# An antibody Fv against a Bacteroidales DUF3876 protein

An asparagine sits just ahead of a pair of prolines, separated by a lysine, in a loop of this target, a DUF3876 domain-containing protein from Bacteroidales. The starting antibody's heavy chain meets that loop, while its light chain lies on neighboring strands. Every structure and outcome here is computed, with no experimental confirmation.

Target (possibly one domain of the protein): ENRRDLLCGNWESVEGKPDVLIYKEGEAYKVTVFKRSGIRRKLKPETYLLQEENGNLFMNTGFRIDVSYNEATDILTFSPNGDYVRVNPKPDHPIGEQ

Starting Fv: VH: QVQLVQSGSELKKPGASVKVSCKASGYNITKYDTNWVRQAPGQGLEWMGWISGGTGKPTYAQGFTGRFVFSLDTSVSTAYLQISSLKAEDTAVYYCARLIDPAKIDLNPEYNKDVWGQGTTVTVSS VL: DIQMTQSPSTLSASVGDRVTITCRASQSIEKFLAWYQQKPGKAPKLLIYKASNLSSGVPSRFSGSGSGTEFTLTISSLQPDDFATYYCQQTILRIRTFGQGTKLEIK

In silico complex, binder last:
């Protein structure tokens, strides 16, 4: 839906957690977490489906991670991972921006 | 109608500075990143970095964190690249560009279009 | 940073040929790979994004494939307008990286 469009972007953790990319693919929204692993700290992206249940957004990484977004501050929050700040300009709202 | 128009070619001596302008028209520069790309004579494309239209915060590729400064003046829809202490190896064509963003590209067809300036040739010779 | 390596550096071909250009990433970039075309004296233009999606207005003879670390750009039947230099670019990280380019020349 249009609300999830606003979440699309590159996000940096304010708490040193891996960076996150949210994007649309087809009708799905996906979250890629840029983990690094091994001695050389090689990039190991892990991609999860962004799901919605009763108006609540979440993803399942083996555990339920709740996702919330404050439009007034443009802050994304993963519970329990913490807050993320958007790196790129947020998407336009479809109405009035085309 | 969407376009980026850059300032004209520059001939400079080593040690001088240059400021290349990149004026956007047909779109709101604050909604996009403006990228800078260098191409030395006979060489490939080299991504220098970008400046966020939303925050004005620049990001520089490795190797461009010193003498290269990106800036933005949203009141005149213009991005700038300033290069100080020019060296002969700075001789290149410098492009500004609105490049695709994988996060947004499937949200609206407008995000599916790259836009490039015409390039500004900076020549540094003694 | 992620290094992008293209092969071959130069490719000679004739009109009508099928050509394939390869791009390799030093680390997985999933399918976040773009291809650009550049003609002498002109700015580049986007051909393909997310490895396999054609940009608007790009002829269907262009196609892309790959994921992870290995990607290809294919031109199924080369036209005179296709003689140019081609660049791949990883788009997974904020710090973007172009490949060094592949020059496609008339044989």
């Amino acid at each position: 839906e249009n609300r999830r469009d606003l979440l699309c972007g590159n996000w940096e953790s304010v708490e040193g957690k891996p960076d996150v990319l949210i994007y649309k693919e087809g009708e799905a929204y996906k979250v890629t977490v840029f983990k690094r692993s091994g001695i050389r700290r090689k990039l190991k992206p892990e991609t999860y489906l962004l799901q919605e249940e009763n108006g609540n957004l979440f993803m399942n990484t083996g555990f339920r991670i709740d996702v919330s977004y404050n439009e007034a501050t443009d802050i994304l929050t993963f519970s329990p991972n913490g807050d993320y700040v958007r790196v790129n300009p947020k998407p336009d709202h479809p109405i009035g921006e085309q | 109608q969407v376009q980026l128009v850059q300032s004209g070619s520059e001939l400079k001596k080593p040690g001088a500075s240059v400021k290349v302008s990149c004026k956007a028209s047909g779109y709101n520069i604050t909604k996009y990143d403006t990228n800078w790309v260098r191409q030395a004579p006979g060489q490939g494309l080299e991504w220098m970095g970008w400046i966020s239209g939303g925050t004005g915060k620049p990001t520089y590729a490795q190797g461009f964190t010193g003498r290269f400064v990106f800036s933005l003046d949203t009141s005149v829809s213009t991005a700038y690249l300033q290069i100080s202490s020019l060296k002969a190896e700075d001789t290149a064509v410098y492009y500004c560009a609105r490049l695709i963003d994988p996060a947004k590209i499937d949200l609206n067809p407008e995000y599916n279009k790259d836009v490039w300036g015409q390039g500004t040739t900076v020549t540094v010779s003694s | 940073d992620i290094q992008m390596t293209q092969s071959p550096s130069t490719l000679s071909a004739s009109v009508g040929d099928r050509v394939t250009i390869t791009c390799r990433a030093s680390q997985s970039i999933e399918k976040f790979l773009a291809w650009y075309q550049q003609k002498p004296g002109k700015a580049p233009k986007l051909l393909i994004y997310k490895a396999s999606n054609l940009s608007s207005g790009v002829p269907s003879r262009f196609s892309g494939s790959g994921s992870g670390t290995e990607f290809t750009l294919t031109i199924s039947s080369l036209q005179p307008d296709d003689f140019a230099t081609y660049y791949c670019q990883q788009t997974i990280l904020r710090i973007r990286t172009f490949g060094q380019g592949t020059k496609l020349e008339i044989k």

Numbering runs sequentially along each chain, without an antibody numbering scheme. Binder residues are marked heavy or light, and all others are the target's. Each variant is compared with the current lead, initially the starting Fv.

## The heavy chain at the proline-rich loop

Does binding survive heavy p.Asp33Arg intact?

Prediction: Yes, about intact, and the lead stays. In CDR-H1, aspartate hydrogen-bonds to Asn88 and rests on Pro89, whereas arginine simply lies against both. Heavy Asp101 gains a bond to Asn88, which may offset this and the lost contacts of heavy Trp50 with Asn88 and light Arg94 with Val87.

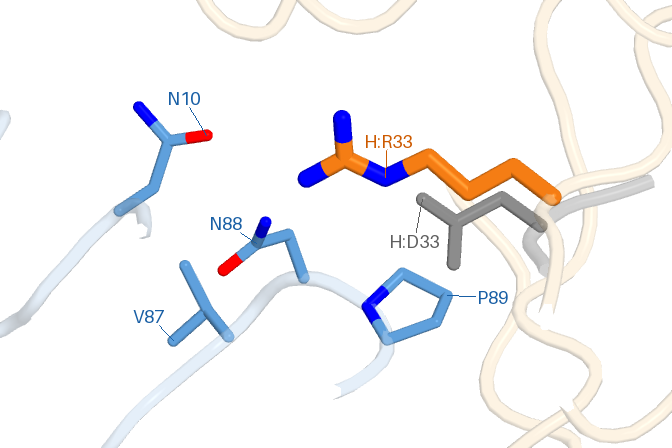
Heavy p.Asp33Arg near target Asn88 and Pro89, with the old side chain gray, the new one orange and target residues blue. Throughout, dashed lines are the polar contacts of just the one model drawn; some don't hold up in repeat predictions, and the text doesn't count them.

Is heavy p.Tyr32Phe expected to enhance or reduce affinity?

Prediction: Neither, so the lead is unchanged. Both rings only graze Pro89 from CDR-H1, suggesting that the hydroxyl contributes little. Light Lys50 gains a salt bridge to Glu25 without evident benefit.

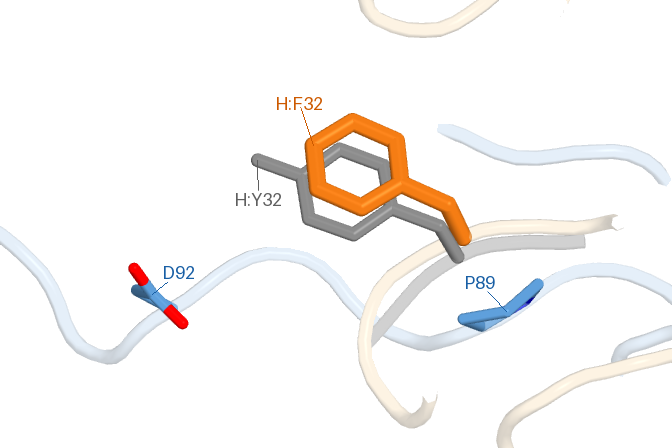
Heavy p.Tyr32Phe near target Pro89 and Asp92.

How does modelled binding shift, if at all, with heavy p.Leu107Glu?

Prediction: It shifts sharply downward, and the mutation is dropped. This CDR-H3 leucine nestles against Asp5, Cys8, Lys24 and Pro91, while glutamate holds no steady contact. Contacts with Asn88, Asp92 and Pro45 also disappear, despite a new salt bridge from heavy Lys57 to Glu12. A carboxylate is probably too costly to bury here, especially near Asp5.

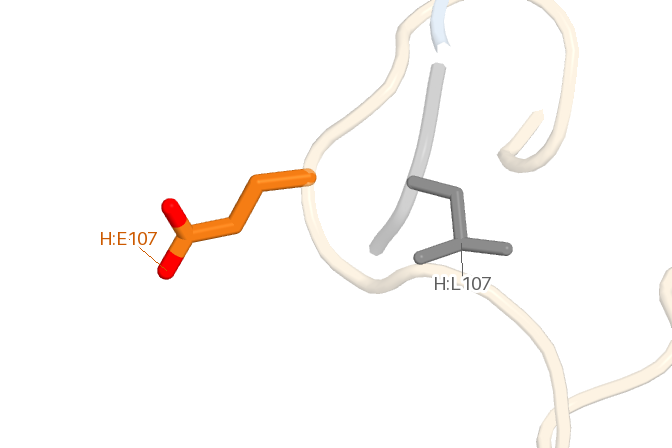
Heavy p.Leu107Glu, with the old binder laid onto the new pose and no target residue close enough to draw.

What's the likely effect of heavy p.Ser52Asn?

Prediction: Likely a gain in binding, and this variant becomes the current lead. The CDR-H2 serine scarcely reaches Val87 and Pro89. Asparagine hydrogen-bonds to the Val87 backbone and packs against Pro89, so its extra length and amide appear to suit the loop's exposed main chain.

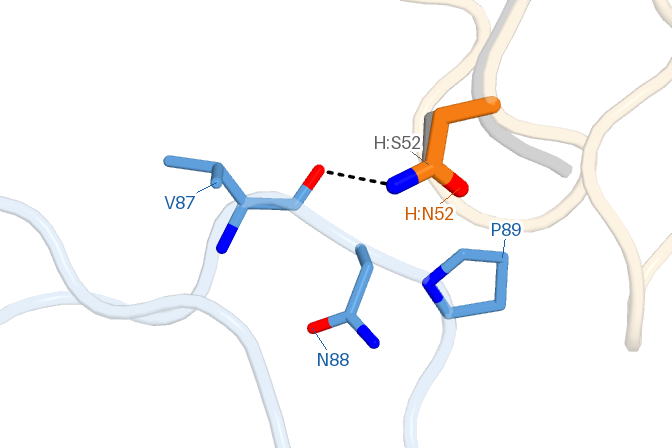
Heavy p.Ser52Asn beside target Val87, Asn88 and Pro89.

Does binding hold up under heavy p.Tyr32Trp?

Prediction: Yes, with no real change, so tyrosine stays. The larger indole still only brushes Pro89, and its added surface finds no new partner.

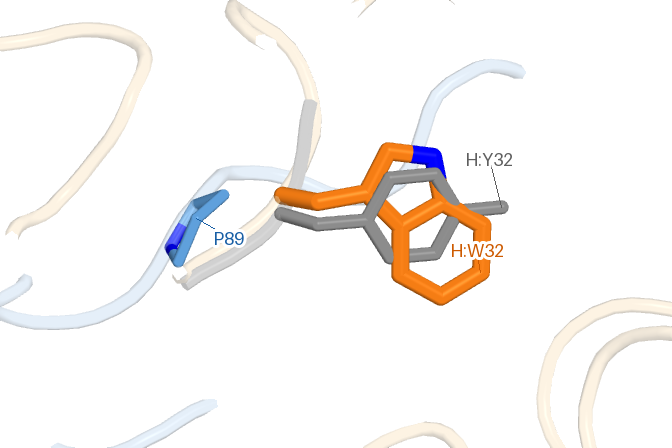
Heavy p.Tyr32Trp near target Pro89.

Is heavy p.Tyr32Phe expected to raise or lower affinity now that heavy Asn52 is present?

Prediction: Neither, and the lead stands. Contact with Pro89 remains marginal. All three aromatics behave alike, as expected of a position on the fringe.

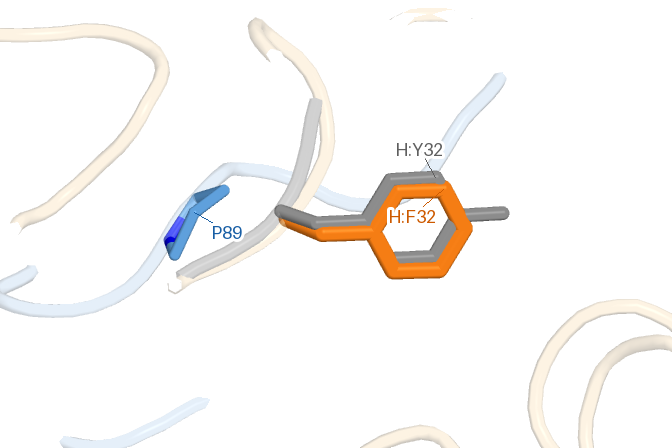
Heavy p.Tyr32Phe near target Pro89.

## CDR-L3 and CDR-H3

Which way, if any, does light p.Leu93Glu move modelled binding?

Prediction: Far downward, and leucine is kept. In CDR-L3 it lies against Leu43, a nonpolar pairing. The glutamate variant cannot be placed reliably on the target, so its contacts are unknown, but a charge plausibly disrupts this hydrophobic patch.

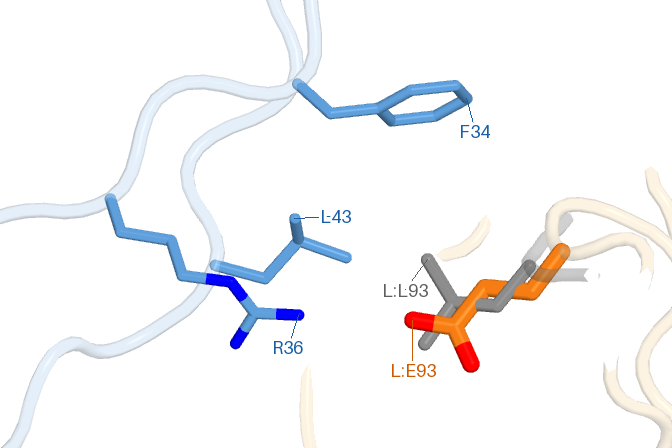
Light p.Leu93Glu laid onto the earlier design's pose, near target Phe34, Arg36 and Leu43.

What is heavy p.Tyr111Phe likely to do?

Prediction: Likely nothing appreciable, so the lead remains. This CDR-H3 tyrosine hydrogen-bonds to the Asp92 backbone, while phenylalanine, lacking the hydroxyl, has no lasting contact. The bond seems dispensable, although new packing of heavy Asp106 on Lys24 may compensate.

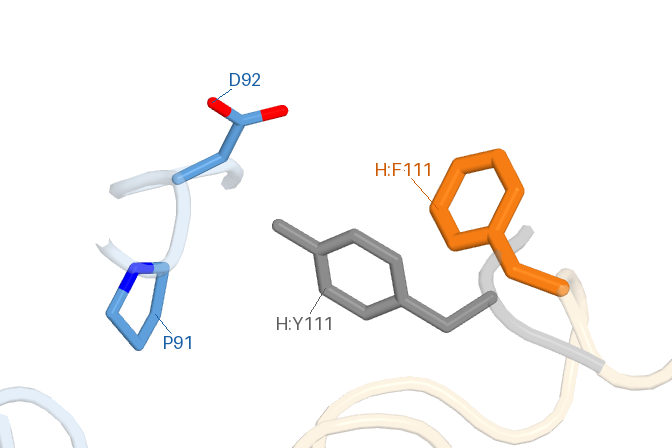
Heavy p.Tyr111Phe near target Pro91 and Asp92.

## CDR-L1 along the strands

Does binding come through light p.Ser28Phe intact?

Prediction: Yes, at about the same level, and the mutation is not kept. Serine barely reaches Leu43 and Pro45, and phenylalanine settles on Pro45. Aromatic rings often pair well with proline, but this contact brings no clear advantage.

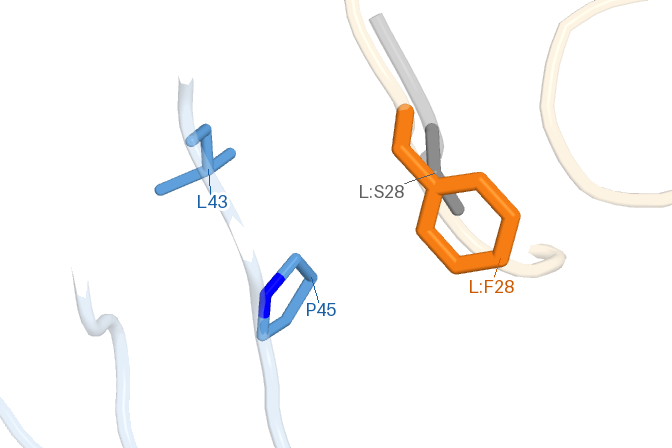
Light p.Ser28Phe beside target Leu43 and Pro45.

Should light p.Lys31Pro strengthen or weaken predicted binding?

Prediction: Neither, leaving the lead in place. Lysine forms a salt bridge with Glu25, which proline only skims. Light Glu30 also loses its hydrogen bond to Thr47, while heavy Asp106 gains contact with Lys24. Neither lost interaction looks essential.

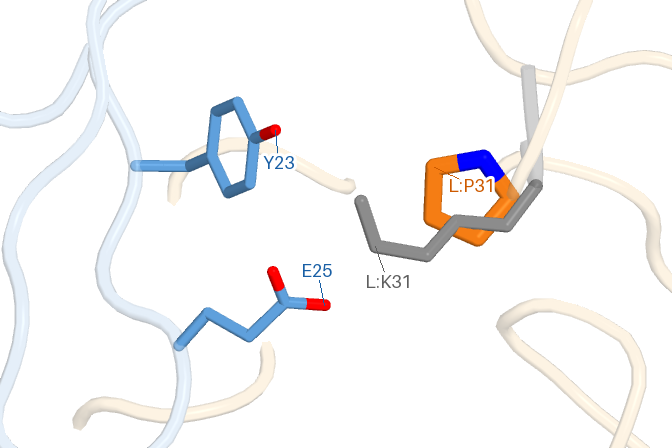
Light p.Lys31Pro near target Tyr23 and Glu25.

How does modelled binding respond to light p.Gln27Glu?

Prediction: It hardly shifts, and glutamine stays. Glutamate preserves the hydrogen bond to the Leu43 backbone, packs against that residue and adds a salt bridge to Arg36, while light Ser28 gains contact with Pro45. The cost of stripping water from the charges may cancel the benefit.

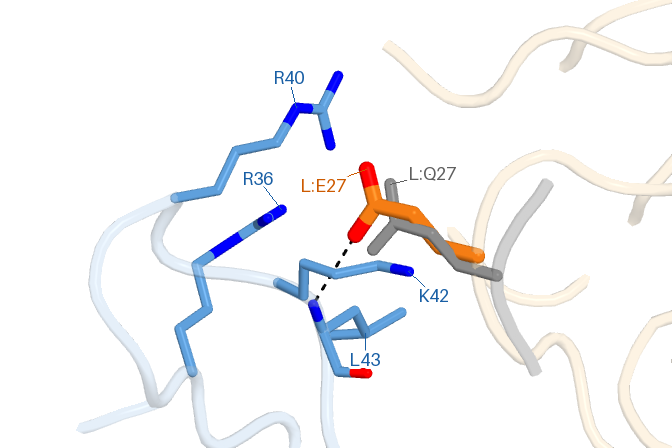
Light p.Gln27Glu among target Arg36, Arg40, Lys42 and Leu43.

## CDR-H3 and the adjoining light chain

What's the likely effect of heavy p.Asp101Leu?

Prediction: Likely a loss in binding, so it is set aside. In the current lead, this CDR-H3 aspartate hydrogen-bonds to Asn88. Leucine touches Asn88 but cannot bond to its amide, and light-chain contacts with Glu25, Pro45 and Val87 vanish. A polar partner seems to matter here.

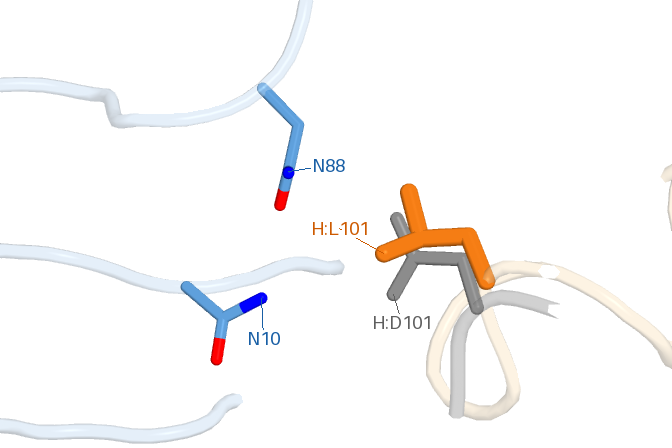
Heavy p.Asp101Leu beside target Asn10 and Asn88.

Does binding survive heavy p.Pro102Ser intact?

Prediction: No, it weakens, and proline is retained. Proline only grazes Tyr23 and serine has no steady partner, so direct contacts explain little. Elsewhere, contacts with Glu25 and Pro45 give way to others with Val87, Leu43 and Tyr23. Proline's rigidity may help shape CDR-H3.

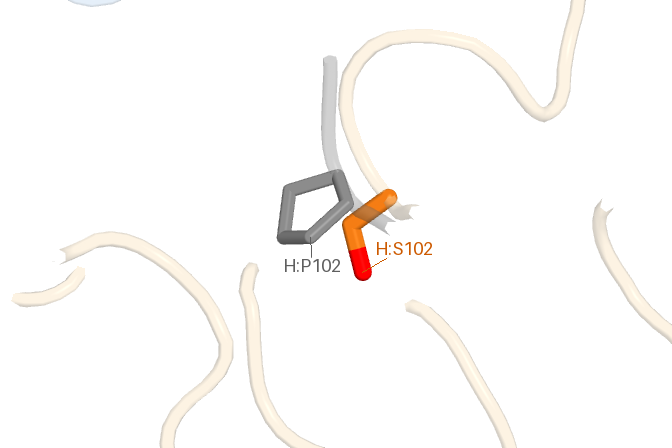
Heavy p.Pro102Ser, with no target residue close enough to draw.

Is heavy p.Asp101Pro expected to enhance or reduce affinity?

Prediction: Expected to reduce it greatly, so aspartate stays. Proline loses the Asn88 bond and keeps no stable contact. The pose shifts, trading contacts at Pro91, Asp92 and Pro45 for others at Glu12, Leu43 and Tyr23. Like leucine, proline lacks a polar side chain, and its constrained backbone may also distort the loop.

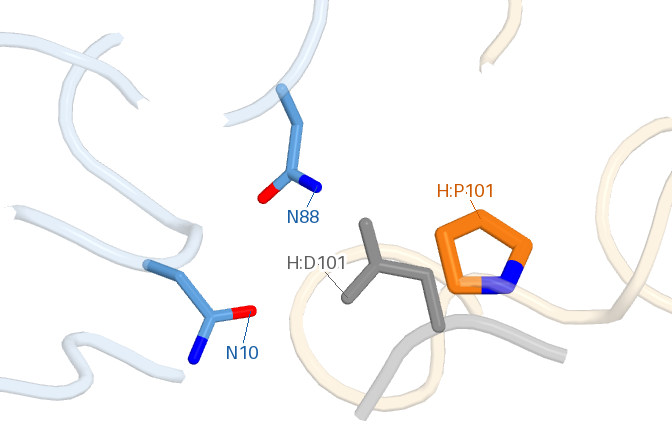
Heavy p.Asp101Pro near target Asn10 and Asn88.

How does modelled binding shift, if at all, with light p.Lys31Ser?

Prediction: It stays about level, and the lead holds. Serine gives up the Glu25 salt bridge and gains nothing in its place. Together with the proline variant, this suggests the ion pair adds little.

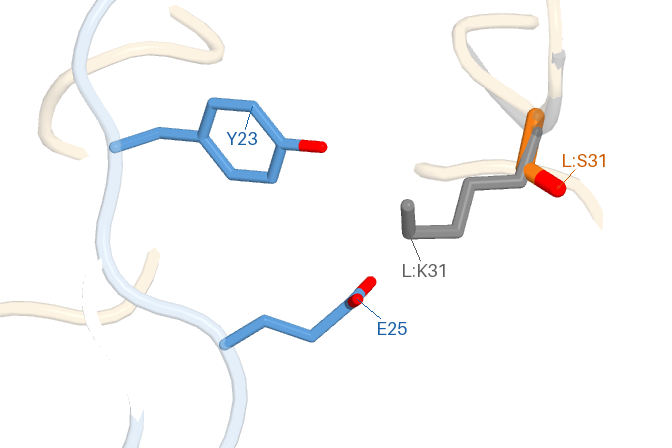
Light p.Lys31Ser near target Tyr23 and Glu25.

What is the likely result of heavy p.Lys104Tyr?

Prediction: Likely a gain in binding, and it becomes the current lead. The CDR-H3 lysine hydrogen-bonds to the Pro89 backbone and lies on Pro91. Tyrosine keeps both interactions, adds packing against Cys8, Gly9 and Asn88, and hydrogen-bonds to Arg86. Heavy Asp106 also meets Lys24. A broad ring with a polar tip apparently fills this space better, outweighing the loss of the Asp92 bonds from heavy Lys31 and heavy Tyr111 and of heavy Leu107's contact with Pro91.

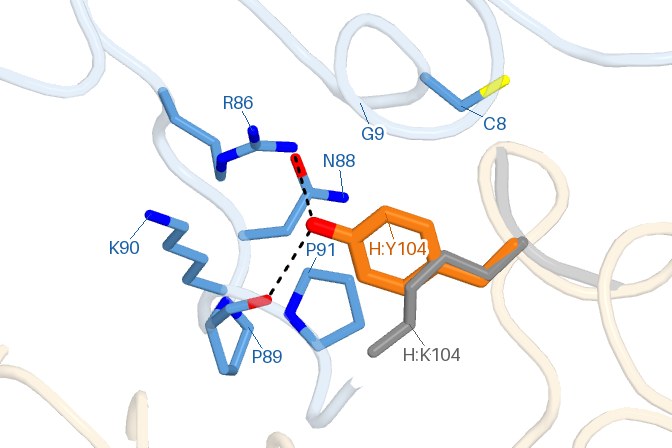
Heavy p.Lys104Tyr among target Cys8, Gly9, Arg86, Asn88, Pro89 and Pro91.

## The whole interface

The best design overall carries heavy p.Ser52Asn and heavy p.Lys104Tyr. Its interface is modelled with confidence, and its predicted binding is far better than the starting Fv's.

Final Fv: VH: QVQLVQSGSELKKPGASVKVSCKASGYNITKYDTNWVRQAPGQGLEWMGWINGGTGKPTYAQGFTGRFVFSLDTSVSTAYLQISSLKAEDTAVYYCARLIDPAYIDLNPEYNKDVWGQGTTVTVSS VL: DIQMTQSPSTLSASVGDRVTITCRASQSIEKFLAWYQQKPGKAPKLLIYKASNLSSGVPSRFSGSGSGTEFTLTISSLQPDDFATYYCQQTILRIRTFGQGTKLEIK

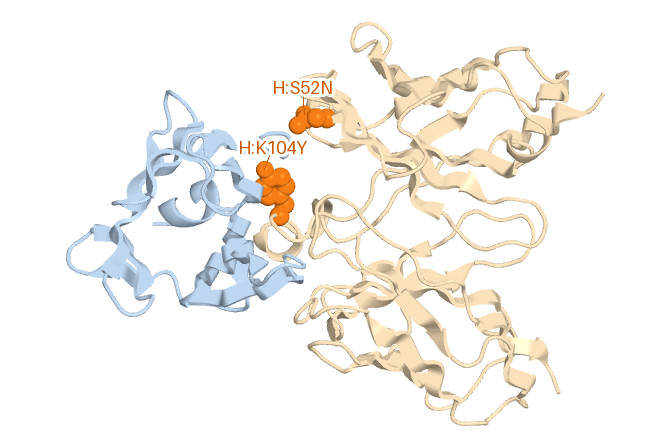
The final complex, with the target pale blue, the binder pale orange and side chains that differ from the start as orange spheres.

The predictions favor a binder that grips the target from Arg86 to Pro91. That calls for an amide at heavy 52 to reach the Val87 backbone, an aspartate at heavy 101 for Asn88, and a tyrosine at heavy 104 to bridge the loop to Cys8 and Gly9. They also favor leucines at heavy 107, against Cys8 and Lys24, and at light 93, against Leu43, with proline at heavy 102 probably supporting the shape of CDR-H3.

The changes to avoid are glutamate in place of either leucine, leucine or proline at heavy 101, and serine at heavy 102. Heavy 32, 33 and 111 and light 27, 28 and 31 tolerate the substitutions tried, but extra bulk or salt bridges there bring no clear predicted gain.